# Substitutions in a minibinder against a HicB family antitoxin

The target is a HicB family antitoxin, or possibly one domain of it, from a toxin-antitoxin system of an unclassified Chloroflexota bacterium.

Target sequence: MVKGDIKTQAEYYAQLPYTIVVERVDDQGVYYVARILELDGLIMTGDTPEEAVSELETVKREWIESSLELGNKMPKPLKSRKYSGQYRIRMVPSLHETLALLAELEGVSLNQFMVTRLAQVAGENMSSGINKVKTESVIK

Starting binder, 74 residues: EEYRFRAYIEIFEYGDSYIALIYFEVEREGEGAAAPVRVPVFWFRLPGKPSERALERLQRLAERVAEIFERAAQ

Predicted structure:
């Protein structure tokens, strides 16, 4: 957690290596949407990917400052998070038995079977999250 | 002529929190249109019903962003 007043904190977070996602959209014409993967609620658009990103960078610090003033915390960027790749999963015995049987039928270890399935789920969710721009929404 | 950006702030419940949504519409002043302008959408999660202080911050942010885009549209 960063110490200091809100403006100092906002400047610190604004320089962190957050992941920028740019998506081409064809909705009544082609344009580009830029957002920060780790920071929900900042969406900018532009006629080119470069313009969308430039506009995002222009307002990023101020958006962060406002979010901090409202009592929110900034997550660390995904790139700066350290993960060992090791995690202990606890599950009900029946699920454990089922996964072990399925792994045996495929001729792989239980760990490899689970890793393969988790990778598939992660790939599907990353694809879905990137492709899903909330169009329905918050409108009443 | 110049474009004017009108900001809207909507507050609504979402799950166990509130969402403050800020979005913009372009008002055309006079005749003649410049190149198309893309408008941002911002939102924040709030831990509870926003105070007057929180609303003032959101309003200041919306006004500042509108000024940025009005200048960029020149």

The target site comprises a strand (Leu42 to Thr45), a helix face (Glu55 to Leu70) and nearby loops. The binder meets it mainly through its third strand and its helix. All structures and binding effects described here are computed, not measured.

Each step modifies the running best, and substitutions carry forward only where stated.

## Step 1: L61F

Leu61, on the binder helix, rests against target Glu62. It would seem that L61F leaves predicted affinity much higher, and it carries forward. Phe61 reaches target Val59, Glu62, Trp63 and Ser66, suggesting that the ring covers the helix face more fully. Binder Trp43 and Arg57 also gain polar contacts.

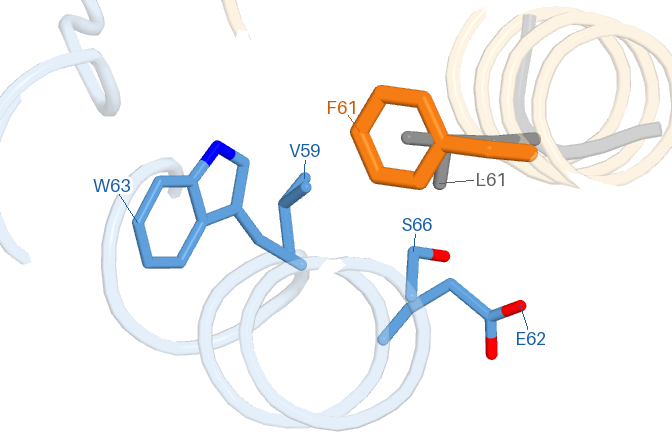
L61F beside target Val59, Glu62, Trp63 and Ser66, with the old side chain gray, the new one orange and target residues blue. Only one of the repeated predictions is pictured each time, with dashes for its possible hydrogen bonds; the text follows the consensus of the predictions, so the two can differ.

## Step 2: P40I/F44L

Binder loop residue Pro40 touches target Met44, while strand residue Phe44 lies against target Trp63, Ser66, Ser67 and Leu70. The variant is predicted to be a far worse binder than the running best. Ile40 keeps its partner, but Leu44 loses target Ser66, and binder Arg38 leaves target Tyr31. Losing either the aromatic ring or proline's rigidity could be responsible.

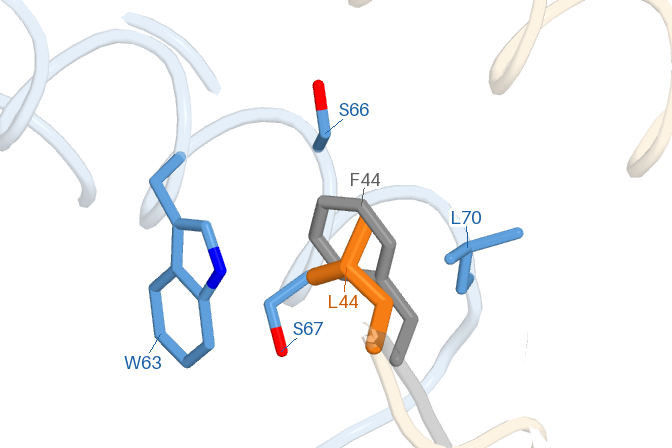
F44L with target Trp63, Ser66, Ser67 and Leu70.

## Step 3: L46M/P47I/R57N/I68L

Binder Leu46 contacts target Leu70, Pro47 grazes the site, and Ile68 meets target Thr58. Arg57, on the binder helix, forms salt bridges with target Glu62, Glu65 and Glu69. Per the model, this combination probably lowers affinity. Met46 and Leu68 keep their partners, Ile47 has no stable contact, and Asn57 touches only target Glu69. Removing positive charge beside the glutamates is a plausible cause, although it is not isolated.

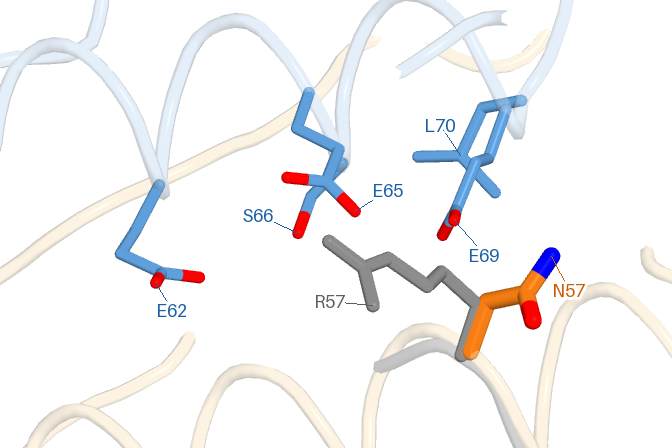
R57N with target Glu62, Glu65, Ser66, Glu69 and Leu70.

## Step 4: V37A/F42H/A54V/A66I

Phe42, on the binder strand, sits among target Leu42, Met44, Val59 and Trp63. Binder Ala54 skims target Leu70, while binder Val37 and Ala66 make no lasting contact. In this variant, modelled binding is much weaker than in the running best. His42 retains only target Met44 and Val59, and binder Val54 engages target Leu70 as binder Leu58 loses it. Polar histidine may suit the hydrophobic patch poorly, though the other substitutions could contribute.

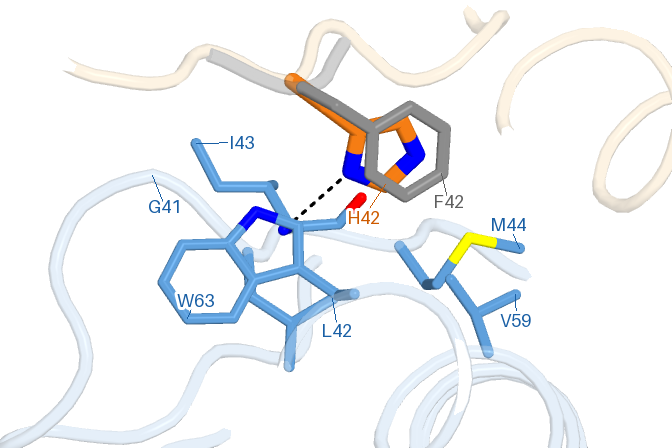
F42H with target Leu42, Met44, Val59 and Trp63.

## Step 5: A72R

Ala72, near the end of the binder helix, has no regular target partner. In a word, the prediction for A72R is neutral. Arg72 only brushes target Glu55, apparently too loosely to benefit from the opposite charge, and binder Ile68 loses target Thr58.

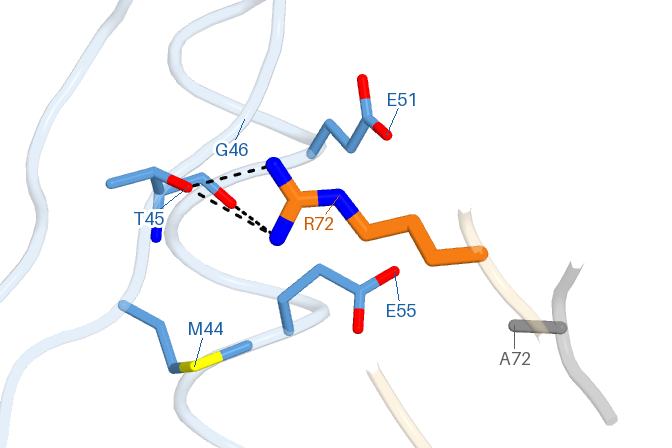
A72R with target Met44, Thr45, Glu51 and Glu55.

## Step 6: R38S/F44M

Binder loop residue Arg38 touches target Tyr31 and hydrogen-bonds through its backbone to target Thr45. Binder Phe44 covers the target helix around Trp63. The prediction classes R38S/F44M as strongly affinity-lowering. No reliable placement of the binder emerges, so contacts cannot explain the result, though it fits a need for phenylalanine at position 44.

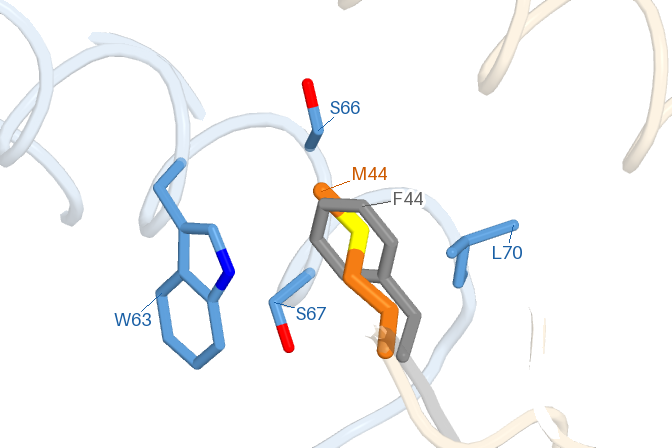
F44M with target Trp63, Ser66, Ser67 and Leu70.

## Step 7: R45Y

Arg45, on the binder strand, hydrogen-bonds through its backbone to target Asn72. R45Y appears to leave predicted affinity about where it was. Tyr45 keeps that bond, and both it and binder Trp43 hydrogen-bond to target Asp40, while binder Phe42 loses target Trp63. These changes may offset one another.

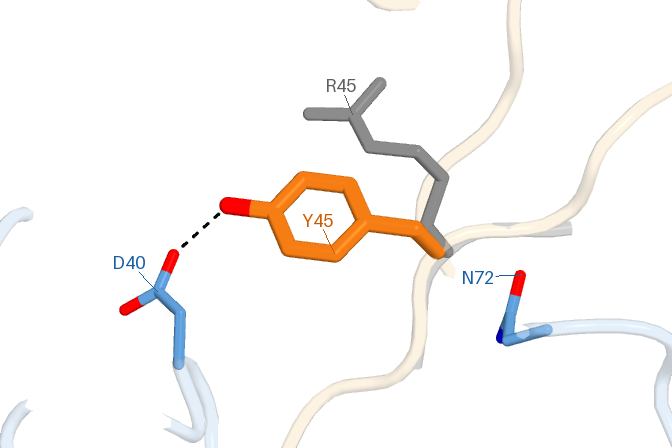
R45Y with target Asp40 and Asn72.

## Step 8: R38I/W43Q/R45N/R57S

Trp43, on the binder strand, lies over target Asp40 and Gly41. Binder Arg38 engages target Tyr31 and Thr45, Arg45 bonds to target Asn72, and Arg57 pairs with the target's helix glutamates. Against this target, the variant is a worse predicted binder than the running best. Backbone bonds persist at binder positions 43 and 45, but Ile38 loses target Thr45, Gln43 lacks tryptophan's packing, and Ser57 reaches only target Glu69, without salt bridges. Any of these losses could matter.

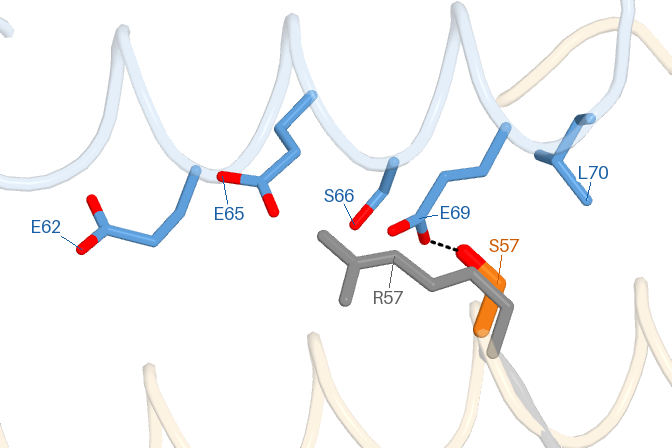
R57S with target Glu62, Glu65, Ser66, Glu69 and Leu70.

## Step 9: V39Q/F42I

Binder loop residue Val39 has no stable contact, whereas Phe42 meets target Leu42, Met44, Val59 and Trp63. According to the model, V39Q/F42I probably boosts affinity, and both substitutions carry forward. Gln39 grazes target Thr45, Ile42 keeps target Leu42 and Met44, and binder Val41 now presses against target Ile43, although binder Arg57 loses some polar contacts. Beta-branched isoleucine may stabilize the strand, but neither substitution is tested alone.

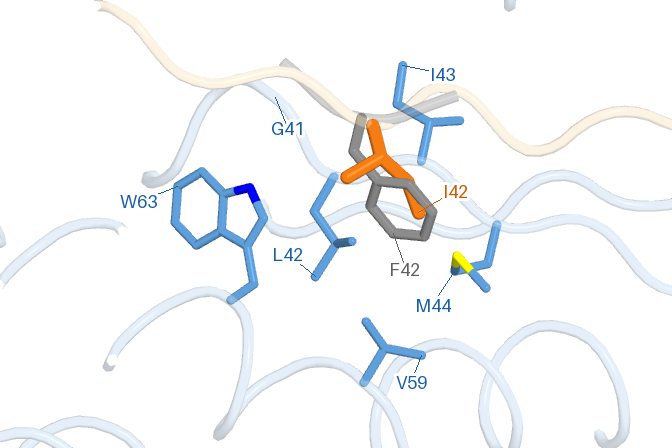
F42I with target Leu42, Ile43, Met44, Val59 and Trp63.

## Step 10: R64V

Arg64, on the binder helix, forms a salt bridge with target Glu62. In the R64V variant, computed binding is about as strong as in the running best. Val64 still touches that glutamate, and binder Arg57 gains salt bridges to target Glu62 and Glu65, which may compensate.

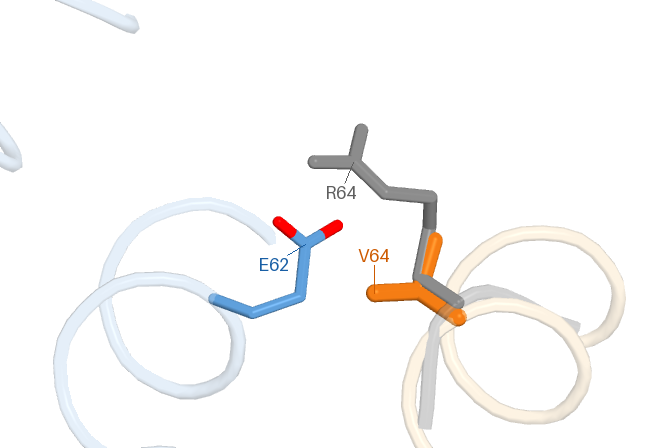
R64V with target Glu62.

## Step 11: V41S/W43Y/F61L/F69Y

Binder Val41 pairs with target Ile43, Trp43 covers target Asp40 and Gly41, Phe61 lies on the target helix, and Phe69 touches target Met44. Summed up in a word, predicted binding is worse. The binder shifts, and although both tyrosines add hydrogen bonds, Leu61 retains only target Trp63, and binder Pro40, Ile42 and Ile68 lose packing contacts. The new polar bonds seemingly fail to replace the lost nonpolar contact.

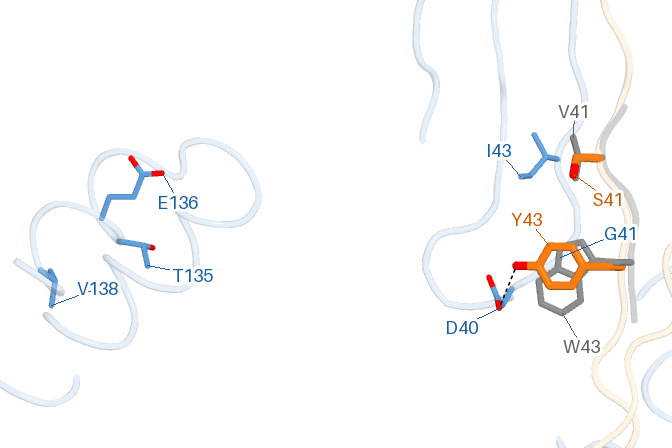
W43Y and V41S with target residues including Asp40, Gly41 and Ile43.

## Step 12: L21D/W43V/F44Y/F69I

Leu21, on the binder's second strand, lightly touches target Val138. Binder Trp43 covers target Asp40 and Gly41, Phe44 meets the target helix, and Phe69 contacts target Met44. This variant is modelled as sharply affinity-lowering. Its bound arrangement is too uncertain to interpret. Altering three interface aromatics could be the cause, as could charging a hydrophobic strand position.

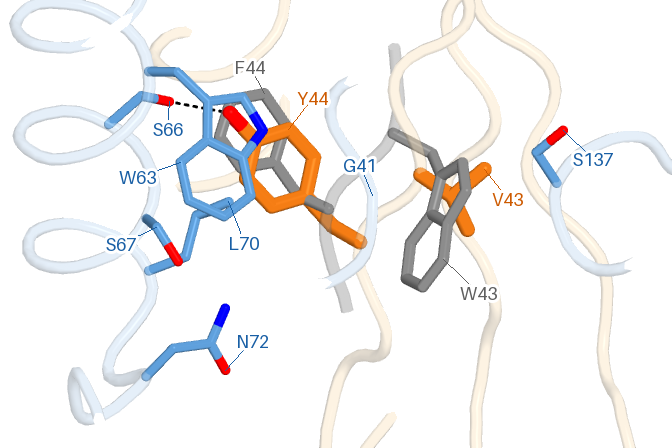
F44Y and W43V with target Gly41, Trp63, Ser66, Ser67 and Leu70.

## Step 13: W43Q

Besides covering target Asp40 and Gly41, binder Trp43 hydrogen-bonds through its backbone to target Gly41 and Trp63. It would seem that W43Q leaves predicted affinity lower. Gln43 keeps both bonds but loses target Asp40, and extra polar contacts from binder Arg57 do not make up the difference. The broad indole ring therefore probably contributes beyond backbone pairing.

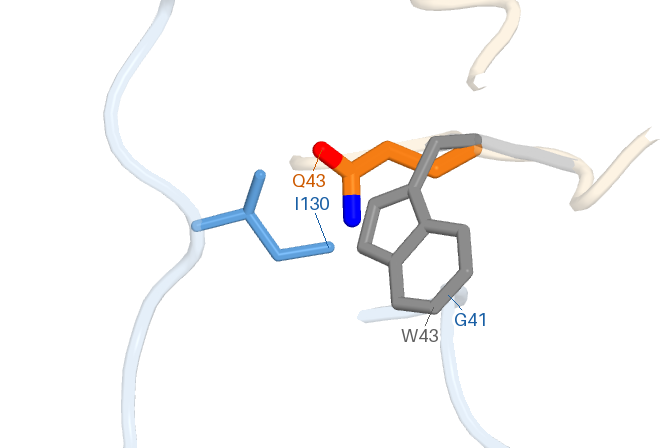
W43Q near target Gly41 and Ile130, with the old binder overlaid on the new pose.

## Step 14: D16E

Asp16 lies in a binder loop without consistent target contact. The D16E variant is expected to be about as good a binder as the running best. Glu16 preserves the charge and also stays off the target, which likely explains the result. Added polar contacts at binder Arg57 bring no evident benefit.

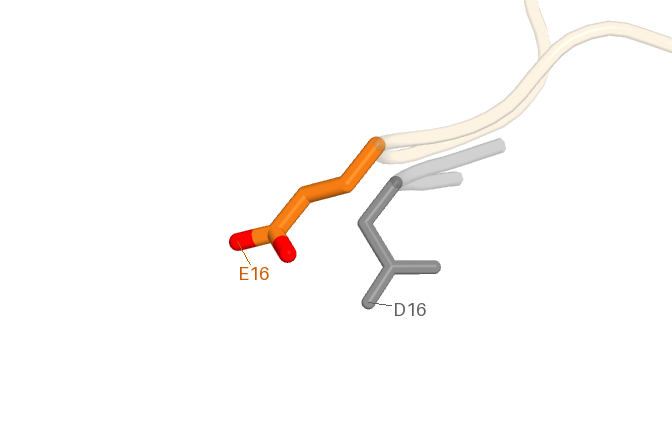
D16E, with no target residue near enough to draw.

## Step 15: L46E

Leu46, on the binder's third strand, leans on target Leu70. Per the model, L46E probably lowers affinity greatly. Glu46 holds no stable contact, and the binder adopts a different pose. A carboxylate is presumably unfavorable beside a leucine on an already acidic surface.

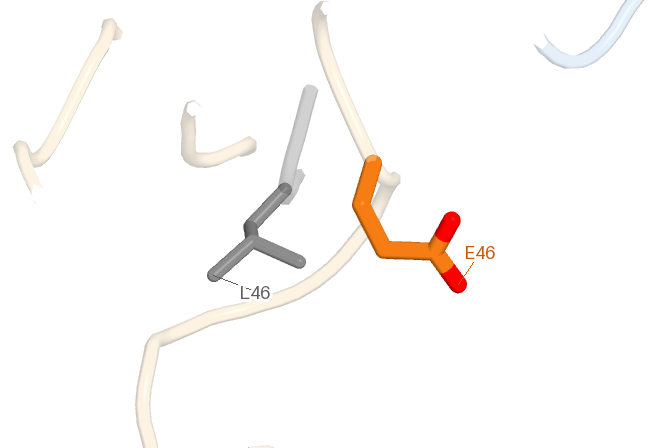
L46E, with the old binder overlaid on the new pose and no target residue near enough to draw.

## Step 16: L46I/A54S/R64V/A72R

Binder Leu46 contacts target Leu70, which binder Ala54 only skims. Binder Arg64 pairs with target Glu62, and Ala72 has no regular partner. In this variant, predicted binding is stronger than in the running best, and all four substitutions carry forward.

Arg72 now forms a salt bridge with target Glu55, and binder Arg57 forms one with target Glu62, which Val64 still touches. Ile46 and Ser54 brush target Leu70, binder Pro47 settles against target Gly71 and Asn72, and binder Ile42 loses target Met44. Since R64V and A72R are each neutral alone in earlier steps, the gain may depend on the combination or on the other two substitutions.

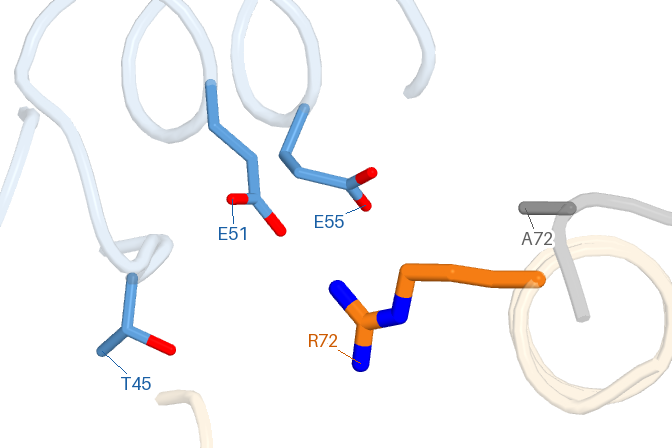
A72R with target Thr45, Glu51 and Glu55.

## Overall best: V39Q/F42I/L46I/A54S/L61F/R64V/A72R

The design from step 16 is the overall best and is predicted to bind far better than the starting binder.

Final sequence: EEYRFRAYIEIFEYGDSYIALIYFEVEREGEGAAAPVRQPVIWFRIPGKPSERSLERLQRFAEVVAEIFERRAQ

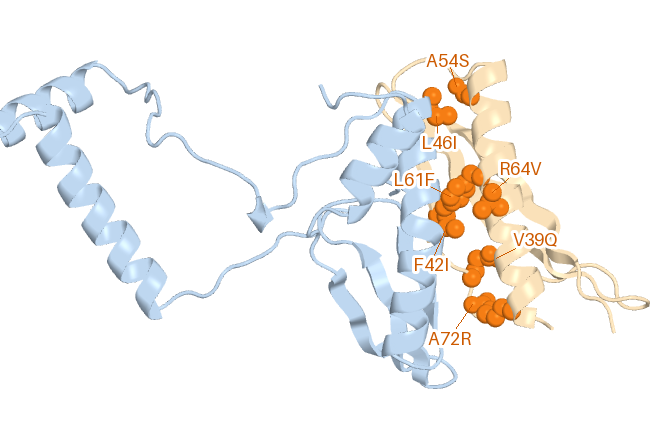
The final complex, with the target pale blue, the binder pale orange and side chains that differ from the start as orange spheres.

## What the target wants from a binder

The predictions favor a binder strand whose Val41 and Trp43 pair through the backbone with target Ile43 and Gly41, supported by aromatic packing. Single substitutions support phenylalanine over leucine at binder position 61 and tryptophan over glutamine at 43. Binder Phe44 also appears important, since every variant replacing it fares far worse, although each carries other changes. Binder positions 42 and 46 favor nonpolar side chains, with isoleucine acceptable at both.

Along the acidic target helix, the favored design places binder Arg57 against target Glu62, Glu65 and Glu69, and binder Arg72 against target Glu55. Binder position 64 needs no charge, and position 45 tolerates tyrosine.

The predictions disfavor negative charge at binder position 46 and, less conclusively, histidine at 42, short neutral side chains at 57, and hydrogen bonds gained at the expense of hydrophobic packing.